# Nanobody edits against the regulatory protein AsnC

Target, AsnC from *Haemophilus influenzae*: MHNIDSLDQKILRVLTKDARTPYAEMAKNFGVSPGTIHVRVEKMRQSGIIKGTKVIIDERKLGYDVCCFIGIILKSAKDYEKVIKKLESFDEVVEAYYTTGNYSIFLKVMTHTIAELHSVLATKIQLIDEIQSTETLISMQNPILRDIKP

Starting nanobody, numbered sequentially like the target: QVQLQESGGGLVQPGGSLRLSCAASGFSENYLIMSWVRQAPGEGREWVSAIRVESGTLYYADSVKGRFTIARDNVKNTLYLLMDSLKSDDTAVYYCARFRYDPDSGKERMIWGQGTQVTVSS

Predicted complex (target, then binder):
Amino acid sequence: MHNIDSLDQKILRVLTKDARTPYAEMAKNFGVSPGTIHVRVEKMRQSGIIKGTKVIIDERKLGYDVCCFIGIILKSAKDYEKVIKKLESFDEVVEAYYTTGNYSIFLKVMTHTIAELHSVLATKIQLIDEIQSTETLISMQNPILRDIKP
Amino acid sequence: QVQLQESGGGLVQPGGSLRLSCAASGFSENYLIMSWVRQAPGEGREWVSAIRVESGTLYYADSVKGRFTIARDNVKNTLYLLMDSLKSDDTAVYYCARFRYDPDSGKERMIWGQGTQVTVSS
Repeated sequence: MHNIDSLDQKILRVLTKDARTPYAEMAKNFGVSPGTIHVRVEKMRQSGIIKGTKVIIDERKLGYDVCCFIGIILKSAKDYEKVIKKLESFDEVVEAYYTTGNYSIFLKVMTHTIAELHSVLATKIQLIDEIQSTETLISMQNPILRDIKP
Repeated sequence: QVQLQESGGGLVQPGGSLRLSCAASGFSENYLIMSWVRQAPGEGREWVSAIRVESGTLYYADSVKGRFTIARDNVKNTLYLLMDSLKSDDTAVYYCARFRYDPDSGKERMIWGQGTQVTVSS
């Protein structure tokens, strides 16, 4: 586990809310030099605690009105890597997890419409021979979406 | 449960045509999508065409657009695939399938036919 201190935590808490926060602003607020902030951020980047930055979008405004979760049961656990590789080729699959419990793989899928979701299931996912069965849960709301507090 | 049986496959020369049929027997349940899927030797399954039952909307894979036509006869409970301008790449076992979604359980089900062989060879 990488050692981070209270200053590192304060920096992470600011940057996870706004990655473009100027180092000078953080330095002033935390009572340190901007160079100190720079060194700490670069250390966390080199250690892999900070992996990068990206734009956050609202998929509904791009017409993605359907978000669902799909639980997959495989015919055999040995087929996991083959199935993941096939699933990776589908743009509609935005997250996949290898899970314990009743499912082998748990997906997050986004489509524009329910009709498109049914097509993805019937013409893409269900064509994967190694899949025994799937169950689909339509997301009705997403009221909590946030980062872990560093 | 519905049972599906394909027919109409065979050997044909490049540029030729075939019509595949898929007869359904047994109780007809509420299926959302009826489709054709093919599998070439040593390869995975490849979706070819589909019809959404409620709307009648037709779907085609890019590889067959303009050459294949899907059609349904509700009276005979039969799904058709008219294949024109056949290429060697179209050689495969062709299956019909029906997709059902159960909203109460969230479970999905595909019912598959037995398959019919299509061979395009000079």

All structures and outcomes here were predicted by computation, and no binding was measured.

## Glu108Leu

Glu108, in the binder's CDR3 loop, lay against target Leu121 and hydrogen-bonded to the target strand from Thr134 to Thr136. With leucine there, predicted engagement of the target waned sharply, and the starting sequence remained the working design. No reliable bound arrangement emerged, probably because leucine's side chain cannot form hydrogen bonds.

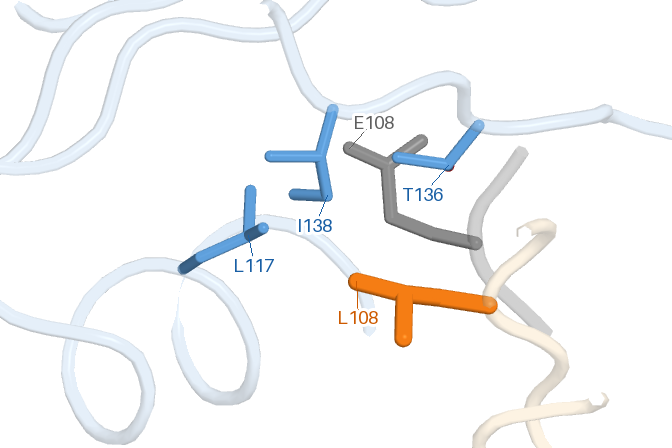
Glu108Leu near target Leu117, Thr136 and Ile138, with the old binder overlaid on the new pose, the old side chain gray, the new one orange and target residues blue. Only one of the repeated predictions is pictured each time, with dashes for its possible hydrogen bonds; the text counts only contacts that most of the models share.

## Ile33Ala

The binder's Ile33, in CDR1, rested on the target helix at His118 and Ala122. Alanine presumably made the binder inferior to the working design, and the edit was dropped. The variant could not be placed with confidence, suggesting that the starting interface relied on isoleucine's nonpolar bulk.

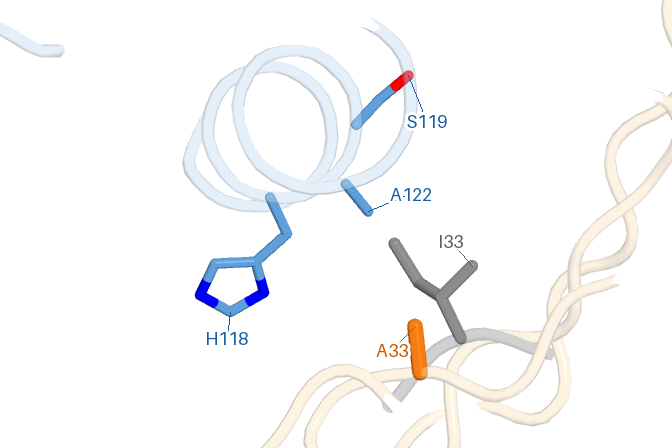
Ile33Ala with target His118, Ser119 and Ala122.

## Gly106His

Gly106, in CDR3, shared a backbone hydrogen bond with target Thr136. Histidine had essentially no effect on predicted binding and was not kept. It only grazed target Glu135 and Thr136. Binder Lys107 gained a salt bridge to Glu135 and binder Trp47 reached target Leu127, while binder Glu108 lost some packing, so gains and losses may have cancelled.

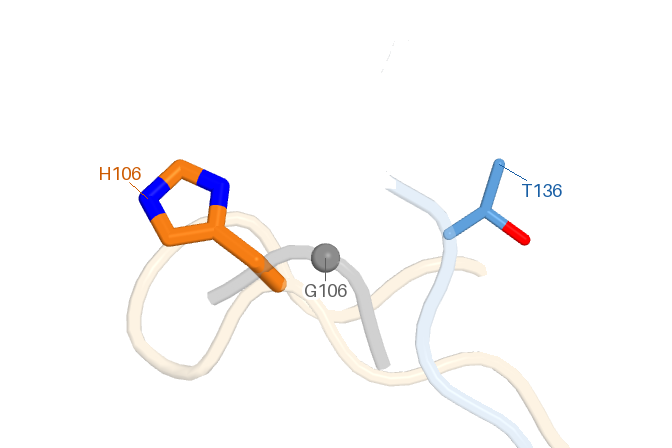
Gly106His with target Thr136.

## Glu108His

Histidine replaced the binder's Glu108, which hydrogen-bonded along target Thr134 to Thr136. This form was predicted to grip the target far less tightly, so glutamate stayed. As with leucine, no dependable complex was found. Polarity alone seemed insufficient: the strand may require the reach and paired acceptor oxygens of glutamate.

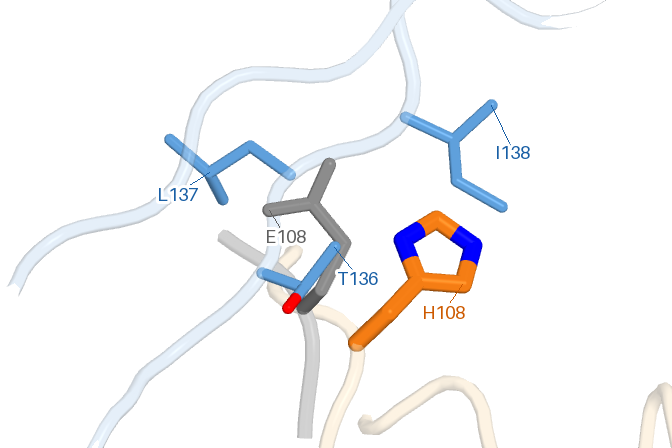
Glu108His near target Thr136, Leu137 and Ile138, with the old binder overlaid on the new pose.

## Met110His

Met110, in CDR3, sat against target Ala122 and Gln126. Modelled engagement fell steeply with histidine, and the edit was discarded. The binder's position became uncertain, perhaps because a rigid, polar ring could not follow the helix surface as flexible methionine had.

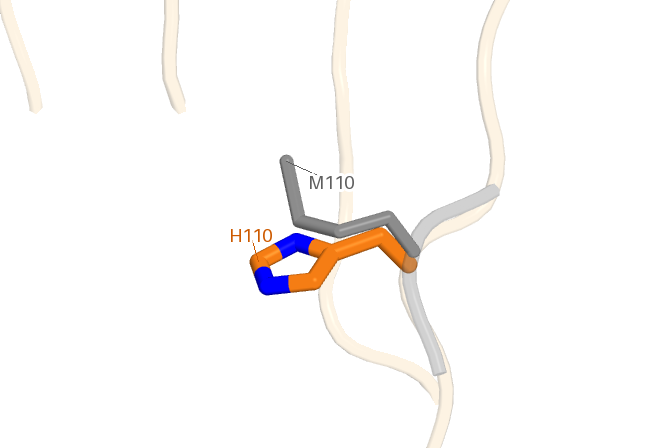
Met110His, with the old binder overlaid on the new pose and no target residue near enough to draw.

## Phe99Leu

The binder's Phe99, in CDR3, contacted His118, Leu121 and Ala122 on the target helix. In predicted binding, the leucine variant was far superior, and it became the working design.

Leu99 kept Leu121 and Ala122 but exchanged His118 for Gln126. Elsewhere in the loop, Lys107 moved from target Glu135 to Ile73, and Gly106 lost its bond to target Thr136. The Glu108 backbone gained a hydrogen bond to target Gln126, though that binder residue stopped packing against Thr134. A smaller hydrophobic side chain probably let CDR3 settle differently across the helix and strand.

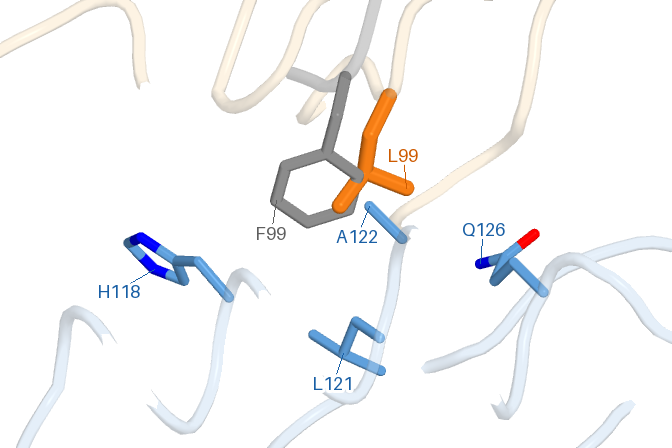
Phe99Leu with target His118, Leu121, Ala122 and Gln126.

## Arg52Asp

In the working design, Arg52 of CDR2 touched target Ala115. Aspartate was slightly favorable for computed binding and was carried forward. It touched the same alanine, so the contacts did not explain the small gain from shortening the side chain and reversing its charge.

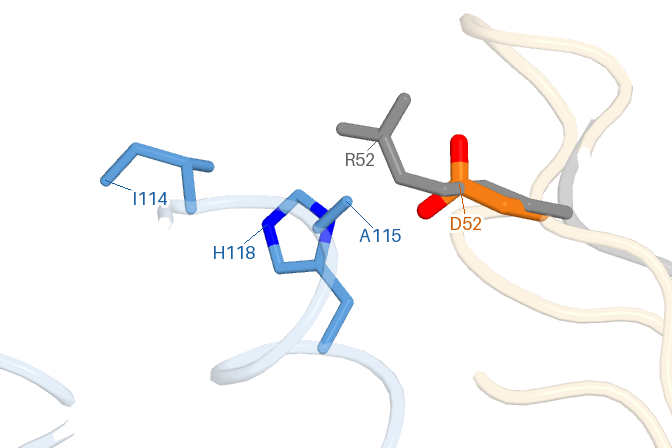
Arg52Asp with target Ile114, Ala115 and His118.

## Lys107Arg

The binder's Lys107, in CDR3, leaned on target Ile73. The arginine form was expected to hold the target about as tightly, and lysine was retained. Arg107 added target Ser133 and Thr134 to that contact. However, binder Arg45, Arg109 and Trp112 lost packing against target Asp129, Ser133 and Leu127, respectively, which may have offset the broader reach.

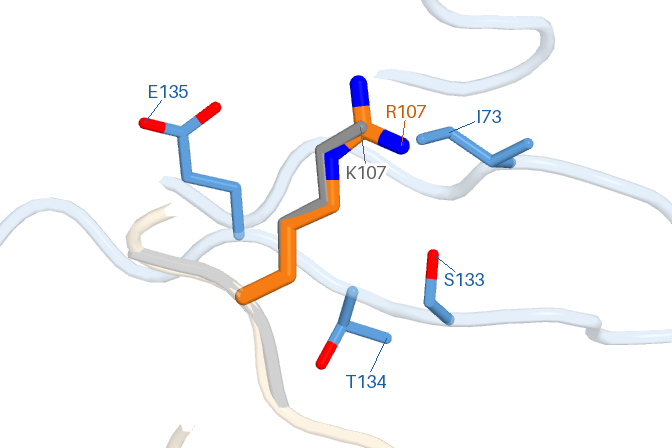
Lys107Arg with target Ile73, Ser133, Thr134 and Glu135.

## Ile33Trp

Tryptophan replaced binder Ile33, which still met target His118 and Ala122. Predicted engagement weakened, and the working design stood. The large ring also covered target Ser119 and Thr123, but binder Val37, Arg45 and Glu108 lost packing against target Leu127, Asp129 and Leu121, respectively. Although Glu108 gained contacts with target Thr136, the extra bulk likely disturbed the fit elsewhere.

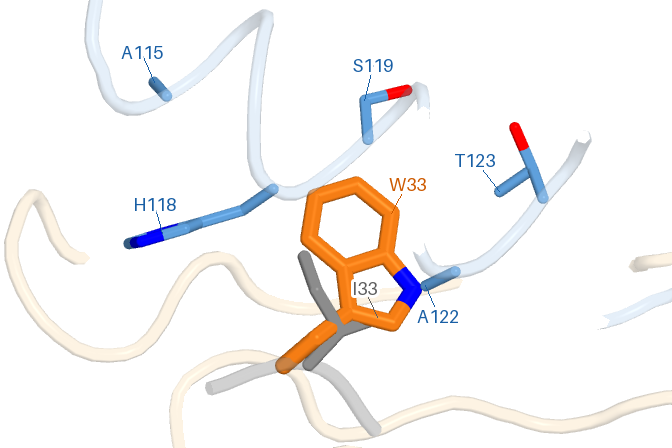
Ile33Trp with target Ala115, His118, Ser119, Ala122 and Thr123.

## Glu29Phe

Glu29, in CDR1, had no consistent contact with the target. Phenylalanine left modelled binding on par with the working design and was not adopted. It found no lasting partner either. Some contacts shifted elsewhere, but this position appeared to lie outside the interface.

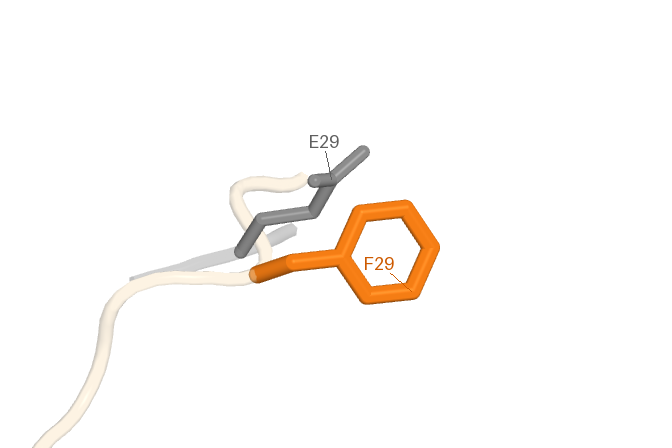
Glu29Phe, with no target residue near enough to draw.

## Leu99Ser

The binder's Leu99 nestled against target Leu121, Ala122 and Gln126. Serine was strongly unfavorable in the prediction, so leucine stayed. Ser99 hydrogen-bonded to Gln126 but gave up the packing, and binder Arg45 no longer lay against target Leu127 and Asp129. Together with the phenylalanine result, this suggested a site suited to a medium-sized hydrophobic side chain.

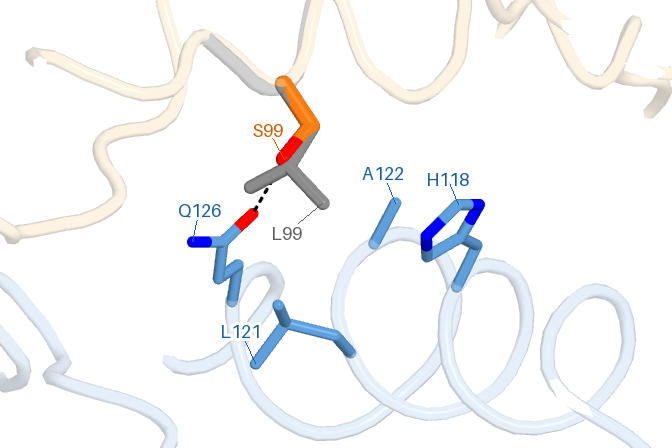
Leu99Ser with target His118, Leu121, Ala122 and Gln126.

## Lys107Arg and Arg109Tyr

This variant paired two CDR3 edits: arginine for Lys107, which touched target Ile73, and tyrosine for Arg109, which touched target Ser133. It was predicted to grip slightly more tightly, and both edits entered the working design.

Arg107 again spanned target Ile73, Ser133 and Thr134, while Tyr109 only brushed target Gln126, Gln132 and Ser133. Since Lys107Arg alone had been neutral, the gain presumably came from the edit at 109 or from the pairing. Arg109Tyr was not tried alone.

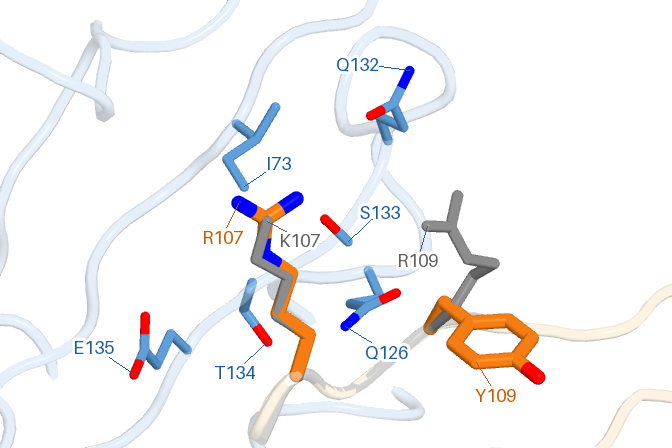
Lys107Arg and Arg109Tyr with target Ile73, Gln126 and Gln132 to Glu135.

## Tyr109Thr and Met110His

Threonine replaced binder Tyr109, which skimmed target Gln126, Gln132 and Ser133, and histidine replaced binder Met110, which met Gln126 through packing and a backbone hydrogen bond. Computed engagement dropped sharply, and neither edit was kept.

Thr109 made only faint contact, while His110 still touched and hydrogen-bonded to Gln126. Binder Leu99 lost target Ala122, and binder Arg45 lost packing against target Leu127 and Asp129. The earlier Met110His result made histidine the likelier cause, although this variant did not separate the edits.

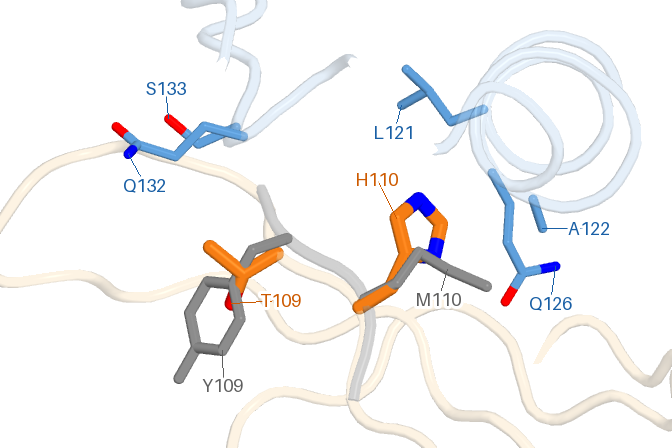
Tyr109Thr and Met110His with target Leu121, Ala122, Gln126, Gln132 and Ser133.

## Ile33Ala in the edited background

Binder Ile33, still against target His118 and Ala122, was again shortened to alanine. In predicted binding, the variant was slightly superior to the working design and replaced it.

Ala33 scarcely reached Ala122, but binder Asp52 gained a hydrogen bond to His118. Binder Glu108 gained one to the target Thr136 backbone while losing its packing against Leu121. The same edit had harmed the starting design, so the intervening edits had probably made isoleucine's packing dispensable, and its removal may have given Asp52 room to approach His118.

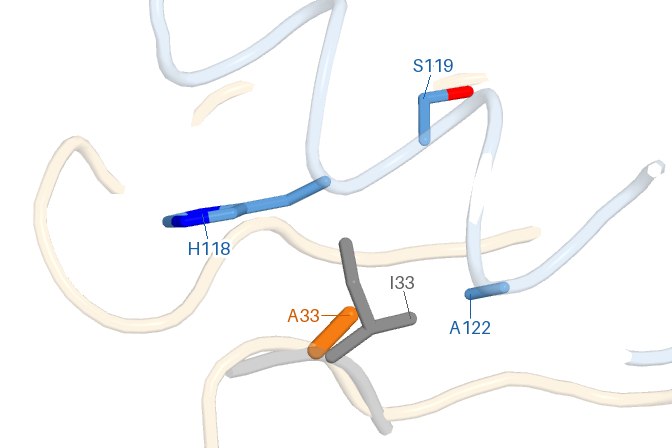
Ile33Ala with target His118, Ser119 and Ala122.

## The resulting design and what AsnC favored

The best design overall carried Ile33Ala, Arg52Asp, Phe99Leu, Lys107Arg and Arg109Tyr. It had a confidently modelled interface and was predicted to bind far better than the starting nanobody, with Phe99Leu the largest step.

Final sequence: QVQLQESGGGLVQPGGSLRLSCAASGFSENYLAMSWVRQAPGEGREWVSAIDVESGTLYYADSVKGRFTIARDNVKNTLYLLMDSLKSDDTAVYYCARLRYDPDSGREYMIWGQGTQVTVSS

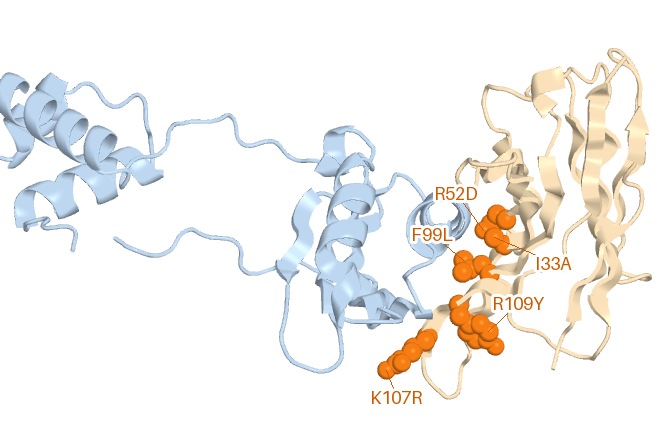
The whole final complex, with the target pale blue, the binder pale orange and side chains that differ from the start as orange spheres.

The predictions favored a binder that joined nonpolar packing on the target's helical surface, from Ala115 to Leu127, with hydrogen bonds to the strand at Thr134 and Thr136. CDR3 did both. It fared best with a medium-sized hydrophobic leucine at 99, glutamate at 108 for the strand, and flexible methionine at 110 beside target Gln126. Unedited framework residues completed the modelled interface: Val37, Arg45 and Trp112 met target Leu127, Arg45 formed a salt bridge with target Asp129, and Trp47 covered target Thr123.

Smaller predicted gains came from aspartate at binder position 52, arginine at 107 paired with tyrosine at 109, and alanine at 33, which helped only in the edited background. The predictions argued against leucine or histidine at 108, histidine at 110, serine or a return to phenylalanine at 99, and tryptophan at 33. A side chain that touched more of the target brought no predicted benefit when packing elsewhere was lost in exchange.